Side-chain swaps in a nanobody against a DUF2283 domain-containing protein

The target is a DUF2283 domain-containing protein, with this sequence: MKIKYHYDSEVDAIAIEIDIKKSDITIELTEHILVDMTNDGKLAGLEILDASEELSKLFNRAVSKEEMKQLLCEIKPESANGYLLQFESPQKKQKAASVLIPLYQSPLASV

The starting nanobody, numbered sequentially along its chain, is: EVQLVESGGGVVQPGGSLRLSCVASRITSIPYNMAWYRQTPGNQRDWLATIMRHRGTHYADSVKGRFTVSRDNAKNTVYLQMNSLRPEDTALYYCRDKFYDYWGQGTLVTVSS

A model of the two together, with the target as the first chain:
């Protein structure tokens, strides 16, 4: 998927734009992971709070704010409703990934 | 492309209040993180506050407790409420879209007796 990745070191947050112009609803997957969705259930955006800590969990090591600025990010469809979120640290030559399953059900889409 | 326009600057006495506005135009989507900065002559722009798209606000120590940032996503507008203003708050105030890295032209705030 075509994405734009931004790490904001002043607030320690990741923002990922996919198609935010079409976003209709935001789903809280966790207290630190928020997903923007379209009315028809497509991923439009993603925000990760406390991002260096969240990525330290994902990489299973400390990830500094300076390393966060250098990360590469990729999102791939994994299933009908799932996405593979992958980060690469060029500094450490390491990749880490997680599966996102946004559970969105619009009242209008249920018809 | 996004265009940011600040307004609400003016002259105010010490201890007074002002509310600045930053309107994002030429977009149909809600901006992610928006921030306020200020600049005095001969100095770099200083970060003051950030409001995140979904959660939370963050402040520089110099304005914490006196300034409040808020947003109205339906209007694509970010506000900076400035209370208990001091002469050292005199500056040109800018808003910034931190995701697309756009800046406004600035609005002047002067705090003097």
């Amino acid at each position: 998927m075509k994405i734009k990745y931004h790490y904001d070191s002043e607030v320690d947050a990741i923002a990922i734009e996919i198609d935010i112009k079409k976003s209709d609803i935001t789903i809280e997957l966790t207290e630190h992971i928020l997903v923007d969705m379209t009315n028809d259930g497509k991923l439009a955006g993603l925000e990760i709070l406390d991002a260096s800590e969240e990525l330290s969990k994902l990489f299973n090591r400390a990830v500094s704010k300076e390393e966060m600025k250098q990360l590469l990010c990729e999102i791939k469809p994994e299933s009908a409703n799932g996405y593979l979120l992958q980060f690469e640290s060029p500094q450490k030559k390491q990749k880490a990934a997680s599966v996102l399953i946004p559970l969105y059900q619009s009242p209008l889409a249920s018809v | 492309e996004v265009q940011l326009v600040e307004s609400g600057g003016g002259v105010v006495q010490p201890g007074g209040s002002l509310r600045l506005s930053c309107v994002a135009s030429r977009i149909t989507s809600i901006p992610y993180n928006m921030a306020w900065y200020r600049q005095t002559p001969g100095n770099q722009r200083d970060w003051l506050a950030t409001i995140m798209r979904h959660r939370g606000t963050h402040y520089a120590d110099s304005v914490k407790g006196r300034f409040t940032v808020s947003r109205d996503n339906a209007k694509n507008t970010v506000y900076l409420q400035m209370n208990s203003l001091r002469p050292e708050d005199t500056a040109l105030y800018y808003c910034r879209d931190k995701f697309y890295d756009y800046w406004g032209q600035g609005t002047l705030v002067t705090v003097s007796s």

Every structure and outcome here is a computer prediction, and no binding has been measured.

Trial 1 applies M52->E + K98->A to the starting design, the first parent, and the modelled interaction gets much weaker. In the parent, M52 of CDR2 rests on the target's nonpolar V11 and L49, while K98 of CDR3 forms salt bridges with the target's D8 and E10. The variant cannot be placed on the target with any confidence. Putting a charge against a greasy patch and removing a partner for the acids could each be costly.

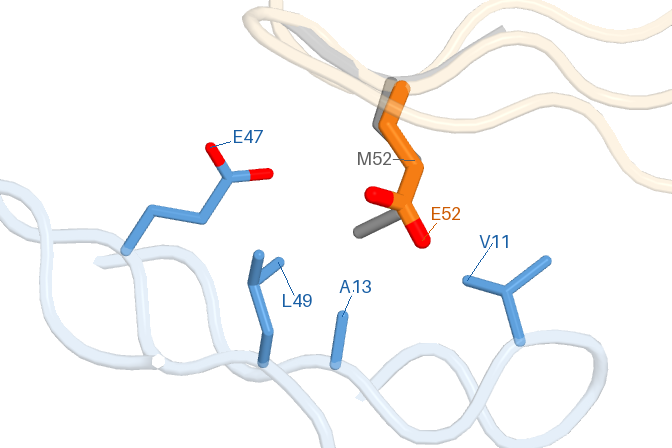
M52->E beside target V11, A13, E47 and L49, with the old side chain gray, the new one orange and target residues blue. Only one of the repeated predictions is pictured each time, with dashes for its possible hydrogen bonds; some don't hold up in repeat predictions, and the text doesn't count them.

With I30->N + G56->R, trial 2 is predicted to bind much more tightly. Neither old residue held a steady contact. Now R56 in CDR2 lies against target L49, which the long stem of arginine suits, and N30 in CDR1 grazes target S23. The binder also gains hydrogen bonds from S29 to target E17 and from N33 to target D8, although R55 loses its salt bridge to target E28. The credit cannot be divided between the swaps, and both enter the new parent.

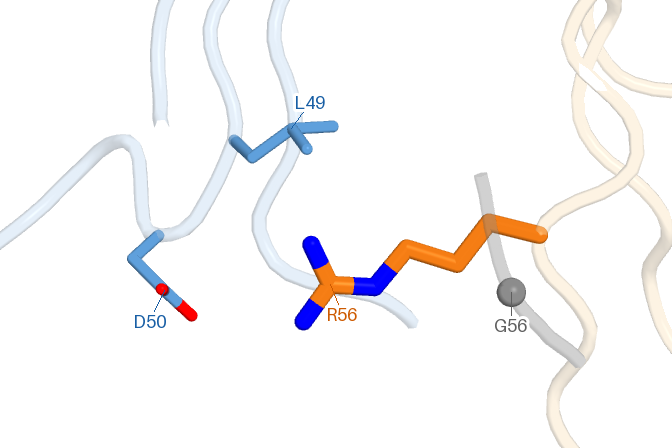
G56->R with target L49 and D50.

Trial 3, H54->K + F99->E, gives a much weaker modelled interaction. H54 in CDR2 had touched target L34 and hydrogen-bonded to E47, whereas lysine contacts only D36. F99 in CDR3 had covered target K4, H6, A15 and E17, whereas glutamate keeps just a salt bridge to K4. The binder shifts on the target, suggesting that the new charges make up poorly for the lost rings. The parent stays.

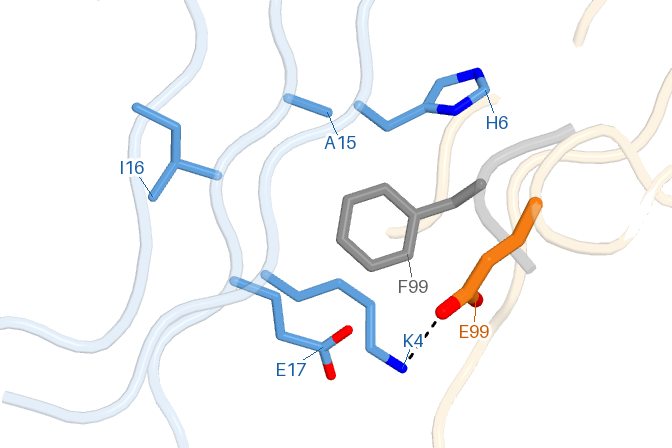
F99->E with target K4, H6, A15, I16 and E17.

In trial 4, Y32->R + F99->Y, predicted binding is far weaker and the parent is kept. Y32 in CDR1 had lain across target A15, E17 and E47 and hydrogen-bonded to the backbone of I16. Arginine only brushes E17, despite their opposite charges. Tyrosine at 99 retains target K4 and E17 but leaves H6 and A15, and the binder changes position. Both swaps give up contact with the small, nonpolar A15, which may disfavor polar groups above it.

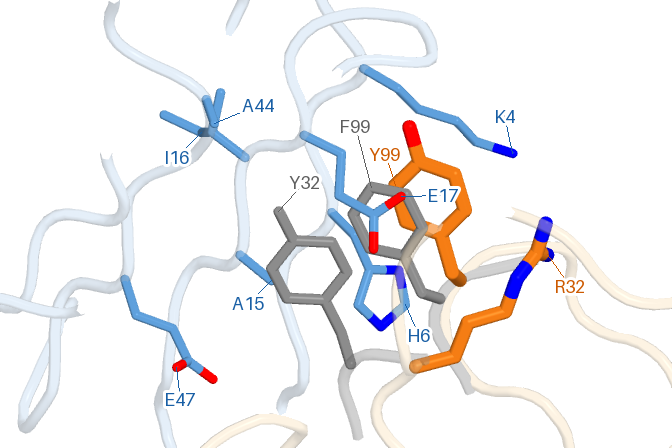
F99->Y + Y32->R with target K4, H6, A15, I16, E17, A44 and E47.

Trial 5 makes the single swap H54->R, and the modelled interaction gets much weaker. Arginine still touches target L34 and reaches E28 for a salt bridge, but histidine's hydrogen bond to E47 is gone. The neighboring binder residue R53 gains a salt bridge to target E47 while losing its hydrogen bond to S23. The compact ring probably fits this site in a way that a long, flexible cation cannot, so H54 remains.

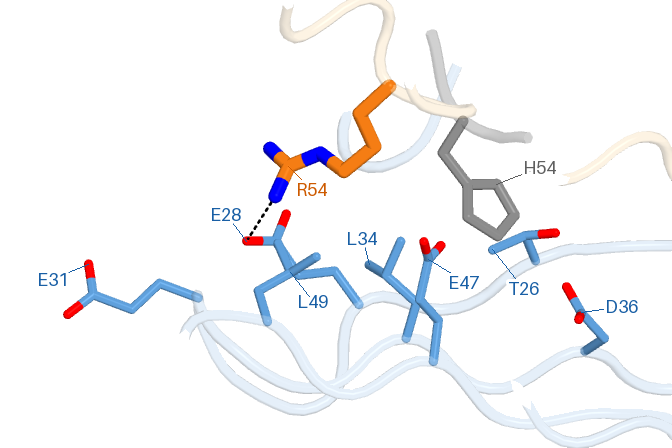
H54->R with target T26, E28, E31, L34, D36, E47 and L49.

The variant in trial 6, Y32->I + M52->K, is predicted to bind far more weakly and is set aside. Isoleucine keeps only target E17 from the tyrosine's broad footprint. Lysine trades methionine's packing on target A13 and L49 for salt bridges to D8 and E47, and the binder's S29 and N33 lose their hydrogen bonds. The new ion pairs apparently do not repay the lost packing and bonds.

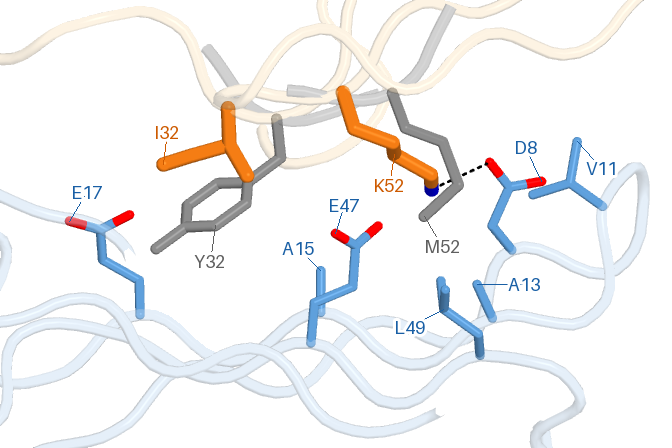
Y32->I + M52->K with target D8, V11, A13, A15, E17, E47 and L49.

H58->G, in trial 7, makes the modelled interaction stronger. The histidine in CDR2 had leaned on target V11, which glycine scarcely reaches. Other binder contacts rearrange: M52 picks up target V11 and E47, and N33 hydrogen-bonds to H6, while Y32 lets go of I16 and E47 and framework Y37 loses its bond to E10. Removing the ring may let the loop settle differently, though the contacts offer no clear explanation. G58 is carried forward.

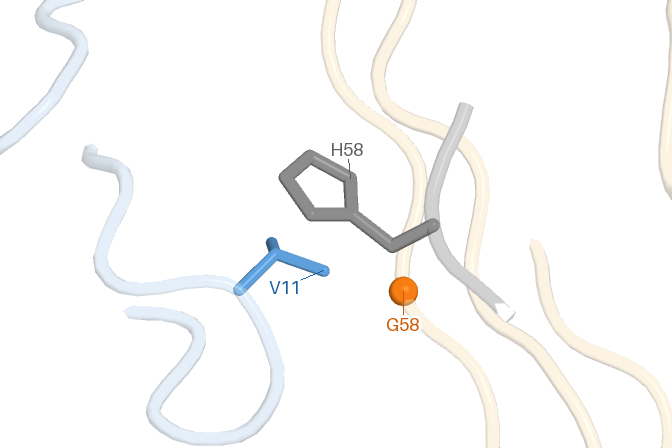
H58->G with target V11.

Trial 8 tests S29->W, and the design is predicted to bind more weakly than its new parent. The serine in CDR1 hydrogen-bonds to target E17, a natural job for a small hydroxyl group. Tryptophan finds no lasting contact, so the lost bond is the likely cost. Serine is retained.

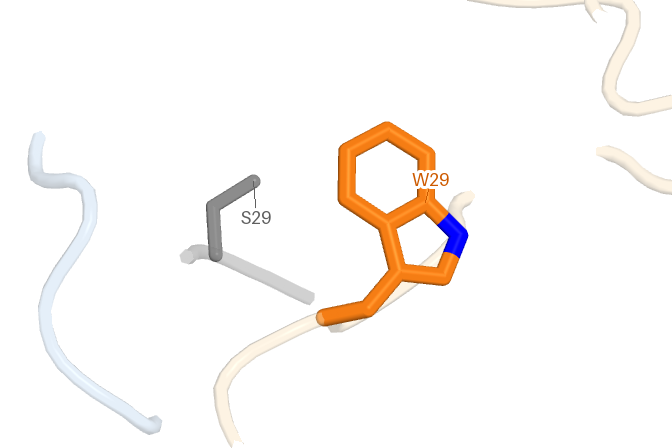
S29->W, with the old binder superimposed on the new pose and no target residue near enough to draw.

Next door in CDR1, trial 9 makes N30->Y, and the modelled interaction gets weaker. In this parent the asparagine hydrogen-bonds to both the side chain and the backbone of target S23. Tyrosine makes no stable contact. A short amide seems better matched to this polar target loop, and N30 stays.

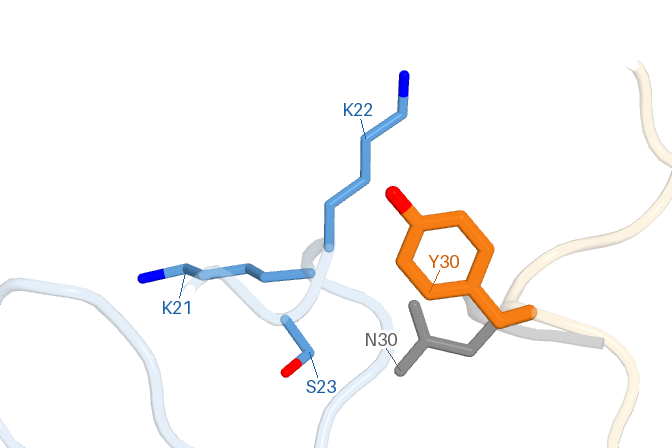
N30->Y with target K21, K22 and S23.

Trial 10 combines S29->L + Y32->I and is predicted to bind more weakly. Leucine cannot replace the serine's hydrogen bond to target E17 and, like tryptophan before it, makes no steady contact. Isoleucine touches E17 much as Y32 does in this parent. The visible loss is thus at position 29, although the swap at 32 may contribute. Neither is kept.

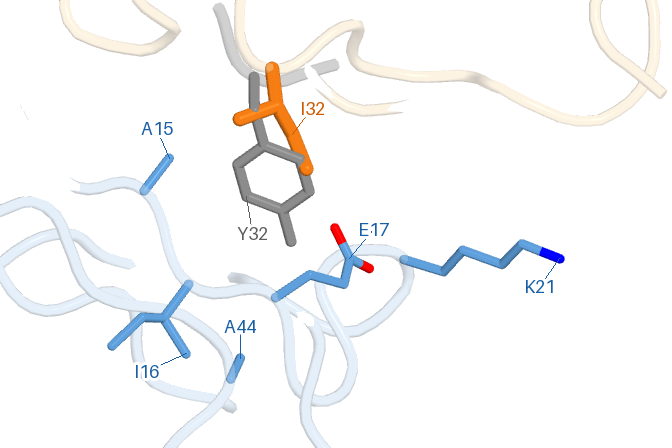
Y32->I with target A15, I16, E17, K21 and A44.

In trial 11, R55->G + F99->L, the modelled interaction gets stronger. Glycine in CDR2 gives up the arginine's contact with target L49 and its salt bridge to E28, which had returned in this parent. Leucine keeps target K4, H6 and A15, releases I16 and E17, and adds Y5. Meanwhile the binder's Y32 gains a hydrogen bond to target D36 and packs against G45. Leucine preserves a nonpolar cover over the target strands, but either swap could be behind the gain. Both pass into the parent.

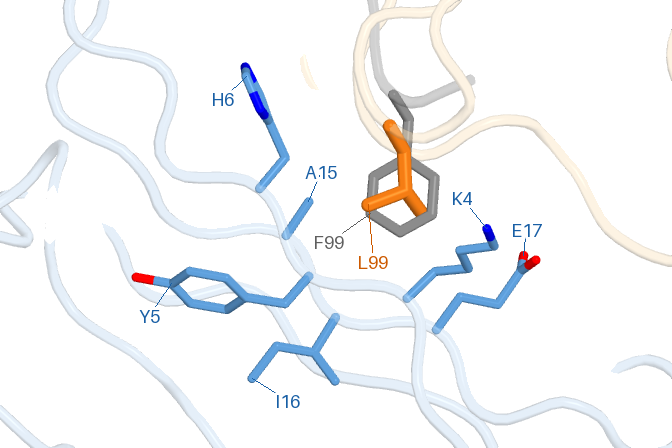
F99->L with target K4, Y5, H6, A15, I16 and E17.

Y100->P leaves the design in trial 12 predicted to bind more weakly. This CDR3 tyrosine lies against target K4 and E17 and hydrogen-bonds to E17. Proline has neither the reach nor a hydrogen-bond donor, and only skims K4. Those losses plausibly explain the result, and Y100 is kept.

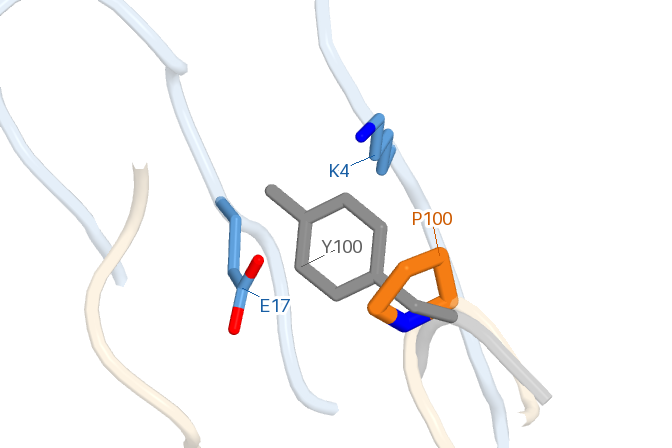
Y100->P with target K4 and E17.

For trial 13, N33->S + H54->Y, the modelled interaction gets much weaker. Serine in CDR1 preserves the asparagine's hydrogen bond to target D8 but not its packing there. Tyrosine at 54 keeps the histidine's contacts with target T26, L34 and D36 and adds a hydrogen bond to T26, yet loses E47. These changes look modest for so large a drop, and the contacts explain it only in part. The parent stands.

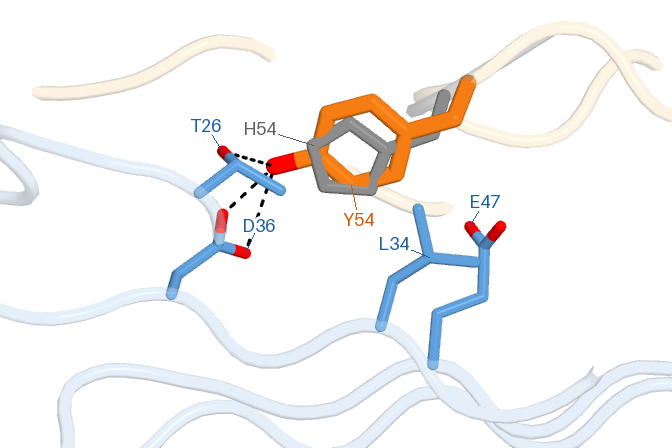
H54->Y with target T26, L34, D36 and E47.

Trial 14, L99->F + Y100->H, leaves the modelled interaction essentially unchanged. Phenylalanine regains target I16 and E17 and makes a backbone hydrogen bond to K4. Histidine keeps the tyrosine's hydrogen bond to target E17 without its packing, and the binder's Y32 loses its bond to target D36 and its contact with G45. Gains and losses seem to balance, and the parent is not replaced.

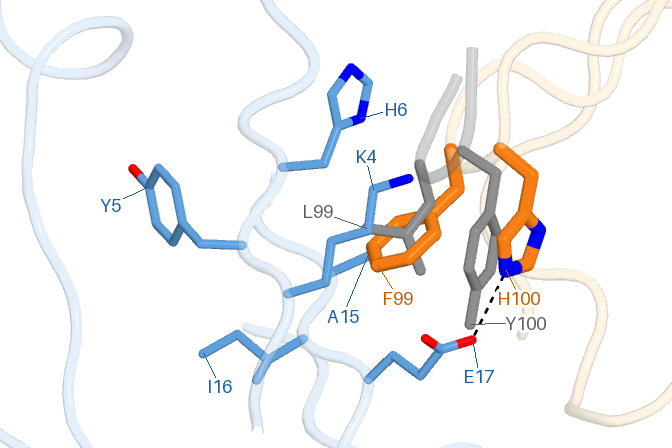
L99->F + Y100->H with target K4, Y5, H6, A15, I16 and E17.

With N30->D + H54->Y in trial 15, the binder is predicted to bind much more weakly, and both swaps are dropped. N30 only grazes target E17 in this parent, and aspartate does the same, though it brings a like charge near that acid. Tyrosine again hydrogen-bonds to target T26 and D36 while losing E47, and the binder's N33 stops packing on target D8. The shared swap with trial 13 casts suspicion on Y54, but neither trial isolates it.

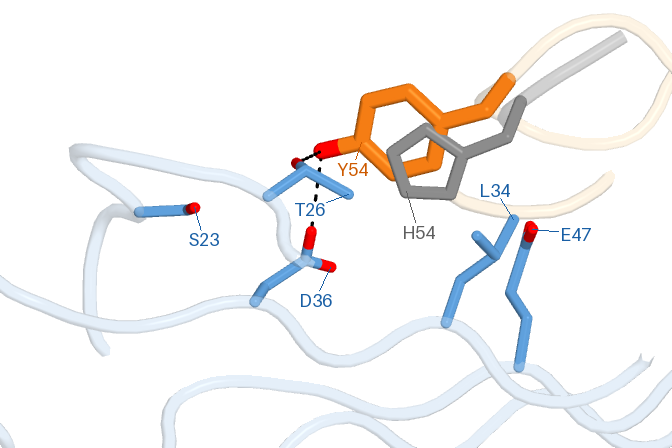
H54->Y with target S23, T26, L34, D36 and E47.

Trial 16 introduces N33->Y, and the modelled interaction gets much weaker. Tyrosine spreads over target H6, D8, A13 and A15 and hydrogen-bonds to the backbone from A13 to A15, but the asparagine's bond to D8 is lost. The binder's M52 also leaves target V11, and L99 leaves Y5 and A15. The large ring may gain its contacts by crowding out those of its neighbors. N33 is retained.

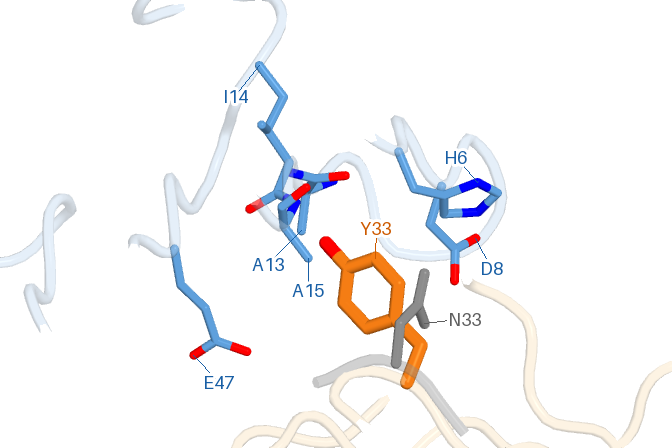
N33->Y with target H6, D8, A13, I14, A15 and E47.

The best design is the parent from trial 11, carrying I30->N + R55->G + G56->R + H58->G + F99->L. Its interface is modelled with confidence, and it is predicted to bind much more tightly than the starting nanobody.

Its sequence is: EVQLVESGGGVVQPGGSLRLSCVASRITSNPYNMAWYRQTPGNQRDWLATIMRHGRTGYADSVKGRFTVSRDNAKNTVYLQMNSLRPEDTALYYCRDKLYDYWGQGTLVTVSS

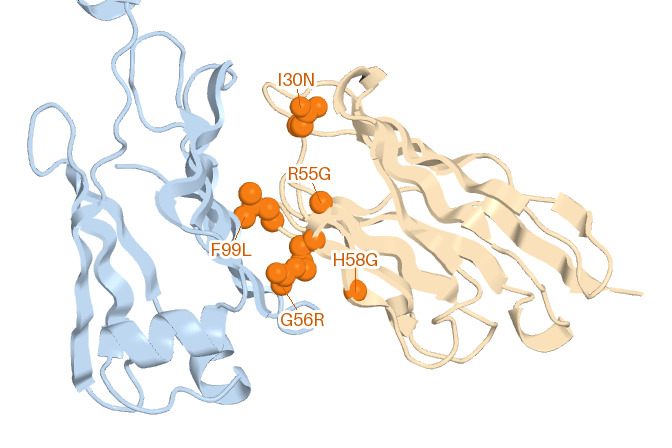
The final complex, with the target pale blue, the binder pale orange and side chains that differ from the start as orange spheres.

The predictions favor a binder that covers the target's exposed strands with uncharged side chains and meets nearby acids with well-placed polar groups. Leucine or phenylalanine at binder position 99 covers target K4, H6 and A15. Y32 spans target A15, E17, D36 and G45, and M52 lies over V11, A13, A15 and E47. Histidine is favored at 54, against target T26, L34, D36 and E47.

Among the polar contacts, the predictions favor small hydrogen-bonding residues at binder positions 29 and 33, facing target E17 and D8, and a side chain at 100 that can bond to E17. Asparagine does better than tyrosine at 30. The binder's K98, R53 and R56 pair with target D8, D36 and D50 respectively, with R56 also resting on L49, while positions 55 and 58 can be glycine.

The changes to avoid are bulky residues at 29, 30 and 33, proline at 100 and arginine at 54. Designs with a charge at 32, 52 or 99, or with lysine or tyrosine at 54, also fare poorly, though each carried a second swap. On this acidic surface, extra salt bridges or a wider footprint are not enough to raise predicted affinity when they displace contacts that already fit.